Our target is a bacterial DNA-binding protein, with this sequence: MAECLKKADLILNGQAAREEVSDWACEYVAAHDPEVEDENVWEMLVYLSGFDLKDSPDSYLHTTEELREWMQGYK

We start from this antibody Fv, its heavy and light chains each numbered sequentially: VH: EVQLVESGGGVVQPGGSLRLSCAVSGFTFSNYSMHWVRQAPGKGLDWVSLINYSGGSTYYADSVKGRFTISRDSSKNSLYLQMNSLRTEDTALYYCAKNRKEKAPFGLLSMDIWGQGTMVTVSS VL: DIQMTQSPSSLSASVGDRVTITCRASQSVAYYLNWYQQKPGKAPKLLIYVVRFLQSGVPSRFSGSGSGTDFTLTISSLQPEDFATYYCQQSASRSITFGPGTKVDIK

Modelled complex:
Amino acid sequence: MAECLKKADLILNGQAAREEVSDWACEYVAAHDPEVEDENVWEMLVYLSGFDLKDSPDSYLHTTEELREWMQGYK
Amino acid sequence: EVQLVESGGGVVQPGGSLRLSCAVSGFTFSNYSMHWVRQAPGKGLDWVSLINYSGGSTYYADSVKGRFTISRDSSKNSLYLQMNSLRTEDTALYYCAKNRKEKAPFGLLSMDIWGQGTMVTVSS
Amino acid sequence: DIQMTQSPSSLSASVGDRVTITCRASQSVAYYLNWYQQKPGKAPKLLIYVVRFLQSGVPSRFSGSGSGTDFTLTISSLQPEDFATYYCQQSASRSITFGPGTKVDIK
Repeated sequence: MAECLKKADLILNGQAAREEVSDWACEYVAAHDPEVEDENVWEMLVYLSGFDLKDSPDSYLHTTEELREWMQGYK
Repeated sequence: EVQLVESGGGVVQPGGSLRLSCAVSGFTFSNYSMHWVRQAPGKGLDWVSLINYSGGSTYYADSVKGRFTISRDSSKNSLYLQMNSLRTEDTALYYCAKNRKEKAPFGLLSMDIWGQGTMVTVSS
Repeated sequence: DIQMTQSPSSLSASVGDRVTITCRASQSVAYYLNWYQQKPGKAPKLLIYVVRFLQSGVPSRFSGSGSGTDFTLTISSLQPEDFATYYCQQSASRSITFGPGTKVDIK
């Protein structure tokens, strides 16, 4: 969880692109035998793995405000 | 003991209106996003609408956009669906459903508790 | 809208069989995929969320896998109480969609 929150802060601070954090999260969720057994850690990794998804050509599905609010439950 | 009880269904002519209600109990209503999902007889599940936990954001399937309005009243522990300009293809059993996770973002929306449904029949 | 398809549309199997149901999305939904079970005359029941986590009270014979556009629900040893219709559902769009369902009949 702590590493997930760190990656999320990099997005919020403008220090990492959504795609960079998504690629990082995908390394854990795409493993054919994932080591992640904690439900909350898995859900955070899943969320970040799709953070670069677009709802339309000009807009992301997820907002940085949504990310900020979601992170509050883990701080 | 989480319970969702839908009401307000009935028979109405095309072009008519109905207001559905969902009474909730057994959980802190104001912390959860809520859904309406419908199922025509013998058919699959058809998502209708979502309202976020605070009531600040609403979302609709394209087939109902502009005709249906989702709302919530936390003081009455109630979710509503105002249905206007009803069509025969709106005929279905309408469920309300609770989102599983408190204040969940898109991507993590799932419906863990469902009501029994209220039947809406639109026919001439 | 993200179109969801399921295969097969229906199947018949014997108690003890391994059953596999597939769900396909018209575009990537990442891991934003849930599974529901519905028995005749009943409301749907959440089985699996975020691809692979079982909802409380769901037997361990149910499992899920997949990512992106291709997802699988597996019942390792079919039981008489598993007679139902199974739906996938994506939440990767502001317009949530369900698959058309897969009906499982016990022989």

Every structure and outcome I describe is a model's prediction, and none has been measured.

The first candidate is heavy P105Y with light A92F, and our calculations indicate that it strongly disfavors complex formation. In the starting design, heavy Pro105 in CDR-H3 rests against target Tyr47, Glu66 and Trp70, while light Ala92 in CDR-L3 grazes target Leu53 and Leu61. The candidate cannot be placed reliably, so crowding by the new rings is only a guess. The starting design remains the current lead.

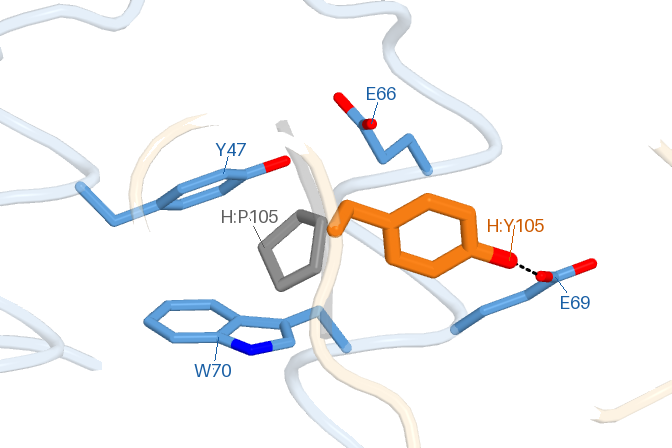
Heavy P105Y is shown with target Tyr47, Glu66, Glu69 and Trp70, the old side chain in gray, the new in orange and the target's residues in blue. Only one of the repeated predictions is pictured each time, with dashes for its possible hydrogen bonds; the discussion ignores those that don't recur across predictions.

Relative to the current lead, heavy R100Y with light F53V makes a poorer predicted binder. Heavy Arg100 forms salt bridges with target Glu39 and Glu43; tyrosine still hydrogen-bonds to Glu43 but has no charge to offer. Light Val53 touches target Glu39 and Trp42, as the phenylalanine does. I suspect the lost charge, though the substitutions come together, and we keep neither.

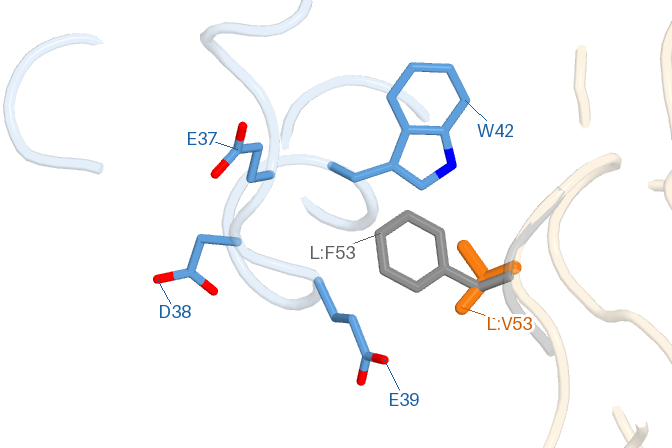
Light F53V is shown with target Glu37, Asp38, Glu39 and Trp42.

There is reason to expect that heavy P105I with light Y31K makes binding weaker. Heavy Ile105 keeps target Tyr47 and Trp70 but loses Glu66, and neighboring heavy Phe106 loses its backbone hydrogen bond to that glutamate. In CDR-L1, light Lys31 reaches target Trp42 but gives up the tyrosine's hydrogen bond to the backbone of target Ala30. Proline's rigidity may help shape the heavy loop, and the lead stays.

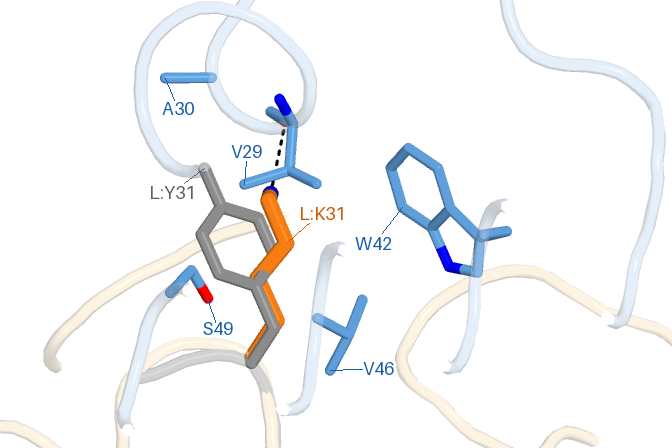
Light Y31K appears beside target Val29, Ala30, Trp42 and Val46.

Consider heavy G107N/L108E with light R94T: by prediction, far looser than the current lead. Heavy Gly107 just brushes target His62, heavy Leu108 lies against target Glu43, Tyr47 and Trp70, and light Arg94 pairs with target Asp55. No dependable structure emerges here. Still, adding an acid beside target Glu43 while removing a positive charge seems a poor match for this acidic surface.

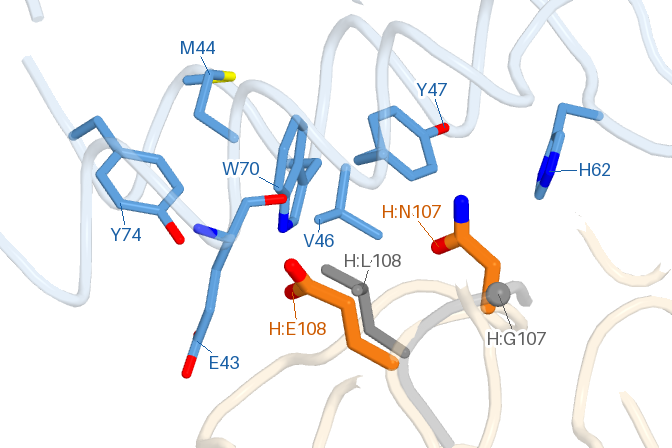
Heavy G107N/L108E appears with target Glu43, Tyr47, His62 and Trp70.

The binder with light Y31F/A92Q is predicted to underperform the current lead. Light Phe31 still covers target Val29 and Val46, but without a hydroxyl it cannot hydrogen-bond to the target backbone at Val29 and Ala30. Light Gln92 settles against target Leu53, while light Arg94 shifts its packing from target Asp55 to Leu61. Either substitution could be responsible, and both are set aside.

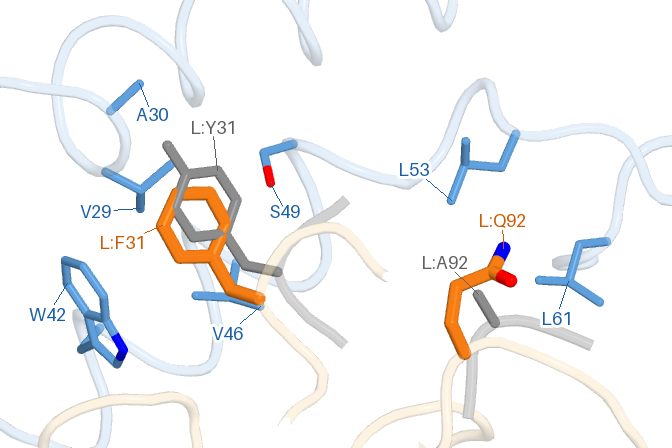
Light Y31F/A92Q is drawn with target Val29, Ala30, Val46, Leu53 and Leu61.

Should the binder carry light A92D/R94P, its affinity is expected to fall sharply. Light Arg94 holds target Asp55 through a salt bridge and a backbone hydrogen bond, and also bonds to the backbone of target Leu61. Proline, with neither a charge nor a backbone NH, merely leans on that leucine. Light Asp92 stays as marginal as the alanine, so the lost polar contacts look the likelier cause.

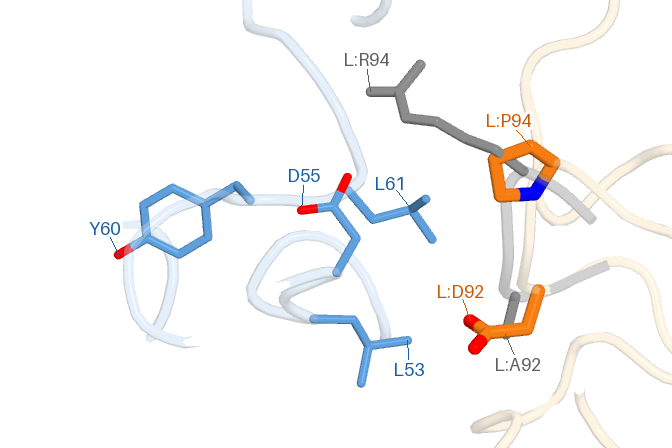
Light A92D/R94P is shown with target Leu53, Asp55, Tyr60 and Leu61.

Our calculations indicate that light Y32F/F53Y disfavors complex formation. Light Tyr32 nestles among target Val46, Tyr47, Gly50, Leu53 and His62, hydrogen-bonding to the histidine and to the backbone of Tyr47 and Gly50. Phenylalanine preserves most of the packing and none of those bonds, which suggests that the hydroxyl matters. Light Tyr53 also loses touch with target Glu39.

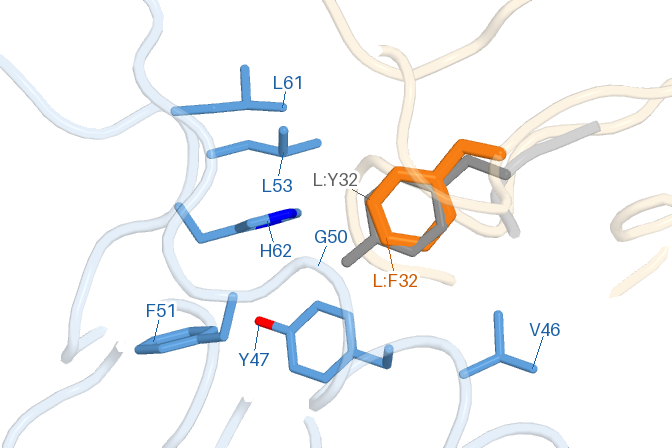
Light Y32F appears among target Val46, Tyr47, Gly50, Leu53 and His62.

Relative to the current lead, heavy G107H/L108F makes a much poorer predicted binder. Both substitutions add bulk to CDR-H3, where heavy Gly107 sits near target His62 and heavy Leu108 fits against target Glu43, Tyr47 and Trp70. The modelled complex is too uncertain to show new contacts. Both candidates that change this pair fare badly, so the loop may depend on the glycine's flexibility, the leucine's fit, or both.

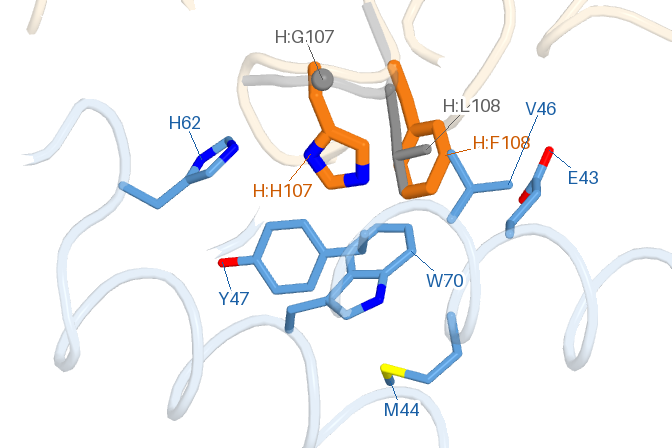
Heavy G107H/L108F is shown with target Glu43, Tyr47, His62 and Trp70.

There is reason to expect that heavy K101R with light Y32F/R94H makes binding weaker. Heavy Arg101 retains the lysine's contacts with target Asn40, Glu43 and Trp70 and adds a hydrogen bond to target Tyr74. But light Phe32 again lacks the tyrosine's hydrogen bonds, and light His94 has no salt bridge to target Asp55. Those losses plausibly outweigh the gain.

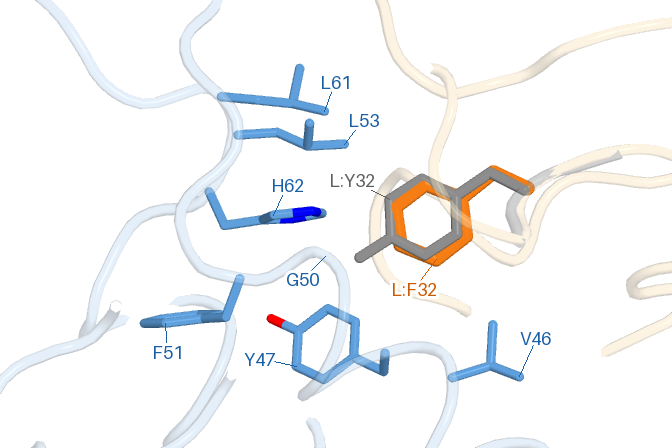
Light Y32F is drawn with target Tyr47, Gly50, Leu53 and His62.

Consider light Y31F/S91P: predicted to be tighter than the current lead. Light Phe31 again packs without hydrogen bonds, and light Pro91 loses the serine's faint contact with target Leu61. Elsewhere, heavy Lys101 gains a hydrogen bond to target Tyr74, while heavy Phe106 loses its bond to target Glu66. These contacts do not explain the improvement. Since light Y31F fares worse alongside A92Q, its partner seems to matter, perhaps through the shape of CDR-L3. This candidate becomes the current lead.

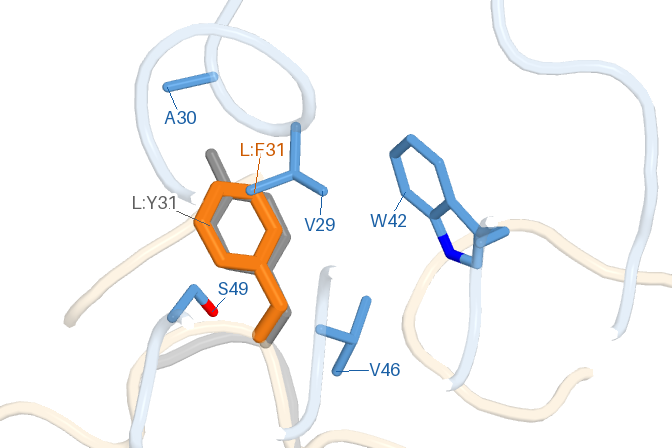
Light Y31F is shown with target Val29, Ala30, Trp42, Val46 and Ser49.

The binder with light A30R/F31Y is predicted to outbind the current lead. Light Ala30 touches only target Leu53. Arginine keeps that contact, stretches along target Ser49 and Gly50, hydrogen-bonds to target Ser22 and the Ser49 backbone, and forms a salt bridge with target Asp52. The restored light Tyr31 packs against target Val29, Trp42, Val46 and Ser49, without its original hydrogen bonds. The arginine's network is a tempting explanation, though it is not tested alone. Both substitutions go forward.

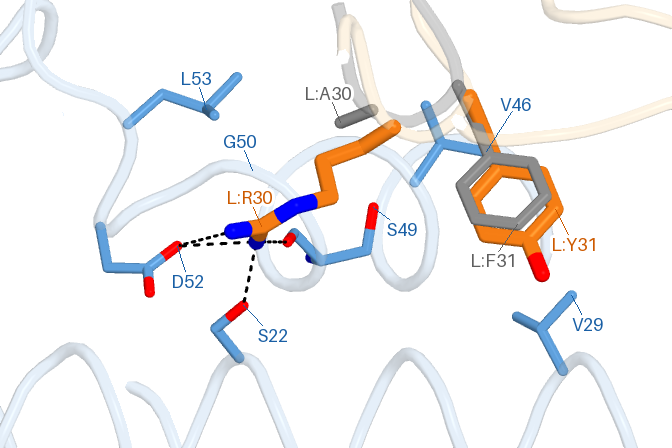
Light A30R/F31Y appears with target Ser22, Val29, Ser49, Asp52 and Leu53.

Should the binder carry heavy M111L and light F53R/P91D, its affinity is expected to rise. In CDR-L2, light Phe53 lies against target Trp42 and the acidic run of Glu37, Asp38 and Glu39. Arginine seems better suited here: it still packs against target Glu39 and Trp42, and adds a salt bridge to Glu39 and a hydrogen bond to the Glu37 backbone. Heavy Leu111 makes no lasting target contact and light Asp91 only skims target Leu61, although either could act indirectly. All three enter the current lead.

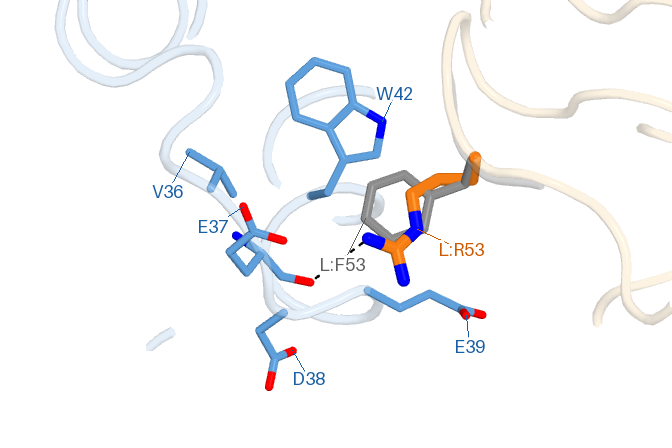
Light F53R is drawn with target Glu37, Asp38, Glu39 and Trp42.

Our calculations indicate that light S28Y/Y49Q/R52N disfavors complex formation. Light Tyr28 remains at the margin, near target Leu53. Light Gln49, in the framework, hydrogen-bonds to target Glu39 and Glu43 but lacks the tyrosine's packing. Light Asn52 reduces a salt bridge with target Asp33 to a hydrogen bond and lets go of target Val36 and Trp42, perhaps for want of length and charge. We keep the lead.

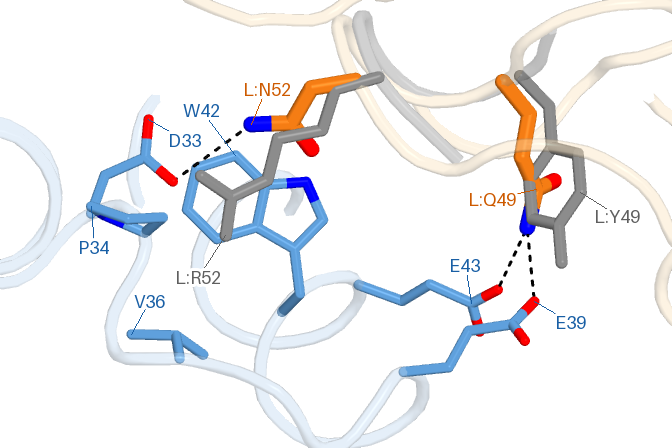
Light Y49Q/R52N is shown with target Asp33, Val36, Glu39, Trp42 and Glu43.

Relative to the current lead, light R30I/V50F makes a much poorer predicted binder. Light Ile30 still touches target Ser49 and Leu53, but the arginine's salt bridge and hydrogen bonds vanish. Light Phe50 adds packing against target Glu43 yet loses the valine's backbone hydrogen bond to target Trp42. Light Tyr31 and Tyr32 also shed contacts, so the larger ring may be displacing its neighbors.

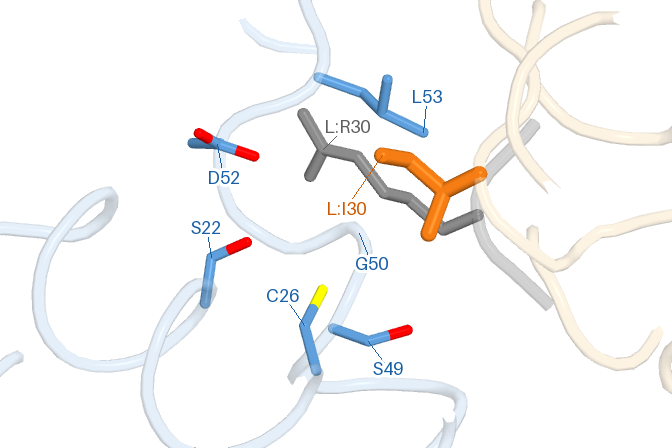
Light R30I appears beside target Ser22, Ser49, Gly50, Asp52 and Leu53.

There is reason to expect that light Y32L/R94K makes binding much weaker. Of the tyrosine's whole network, light Leu32 retains only packing against target Val46. Light Lys94 forms a salt bridge with target Asp55 but drops the arginine's hydrogen bonds to that residue and to the target Tyr60 backbone. Preserving the charge apparently cannot offset these losses.

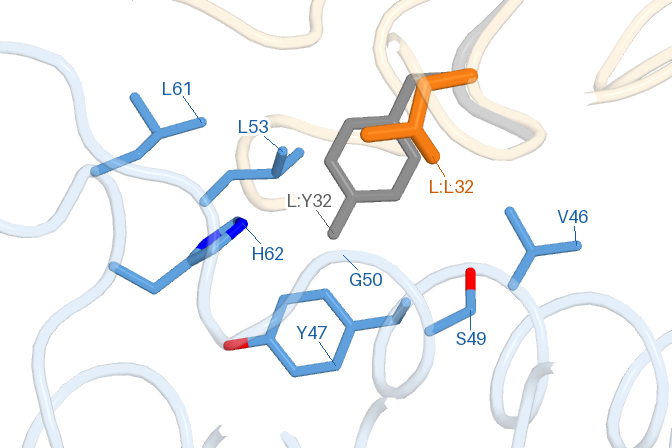
Light Y32L is drawn with target Val46, Tyr47, Gly50, Leu53 and His62.

Consider heavy F106L with light A92W: computed to be far looser than the current lead. Heavy Phe106 rests on target Leu61, which light Ala92 also approaches. The model finds no trustworthy arrangement, so we have no new contacts to read. As with phenylalanine earlier, a large ring at light position 92 may lack room, but both cases include a CDR-H3 substitution.

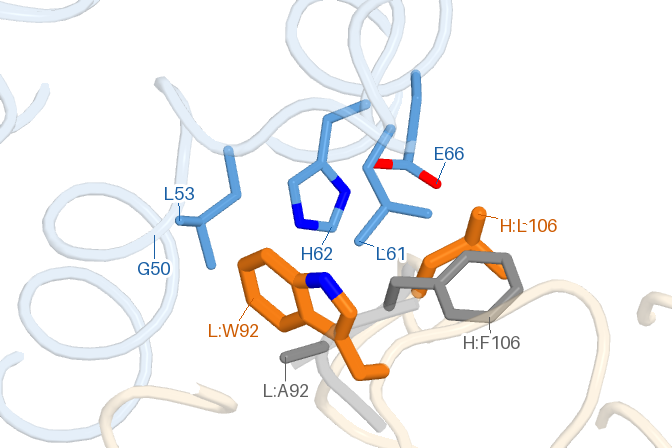
Heavy F106L and light A92W appear with target Leu53, Leu61, His62 and Glu66.

The binder with light Y32L/Y49G/R52N is predicted to underperform the current lead by a wide margin. Light Leu32 again holds only target Val46, light Gly49 has no side chain to meet target Glu39, and light Asn52 scarcely reaches target His32 and Trp42. Shrinking these side chains together probably strips away too much of the light chain's grip.

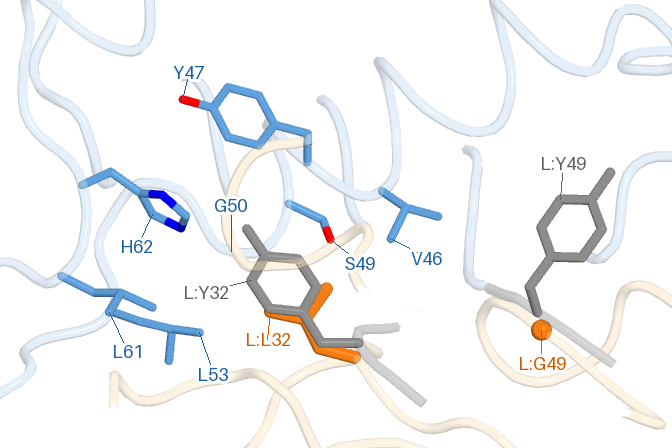
Light Y32L/Y49G is shown with target Val46, Tyr47, Gly50, Leu53 and His62.

The best design overall therefore carries heavy M111L and light A30R/F53R/S91D. It is predicted to bind far better than the start, with a confidently modelled interface. Here is its sequence: VH: EVQLVESGGGVVQPGGSLRLSCAVSGFTFSNYSMHWVRQAPGKGLDWVSLINYSGGSTYYADSVKGRFTISRDSSKNSLYLQMNSLRTEDTALYYCAKNRKEKAPFGLLSLDIWGQGTMVTVSS VL: DIQMTQSPSSLSASVGDRVTITCRASQSVRYYLNWYQQKPGKAPKLLIYVVRRLQSGVPSRFSGSGSGTDFTLTISSLQPEDFATYYCQQDASRSITFGPGTKVDIK

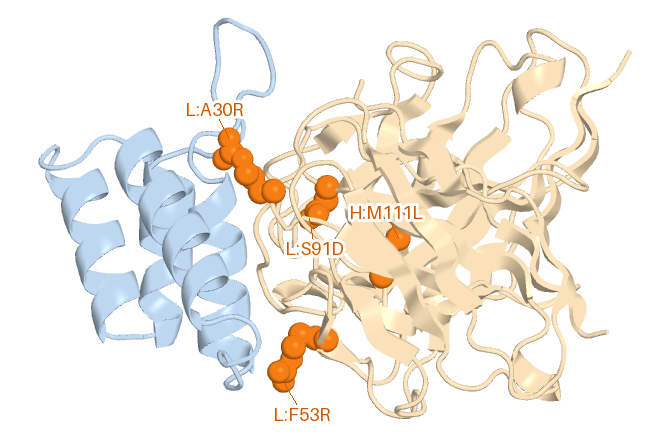
The whole final complex shows the target in pale blue and the binder in pale orange, with side chains that differ from the start as orange spheres.

So what does this target want? The predictions favor long, positive side chains facing its acids: light Arg30 at target Asp52, light Arg52 at target Asp33, light Arg53 at target Glu39, light Arg94 at target Asp55, and heavy Arg100 and Lys101 at target Glu43. They favor tyrosine at light position 32, supplying both a ring and a hydroxyl, supported by packing from light Tyr31, Tyr49 and Val50 and heavy Pro105, Phe106 and Leu108.

Because every candidate combines substitutions, these preferences remain inferences. With that caution, the predictions argue against removing those positive charges, trimming light Tyr32, remodelling heavy positions 105 to 108, or enlarging light Ala92. They favor keeping that core and adding arginine where a nonpolar side chain sits within reach of a target acid.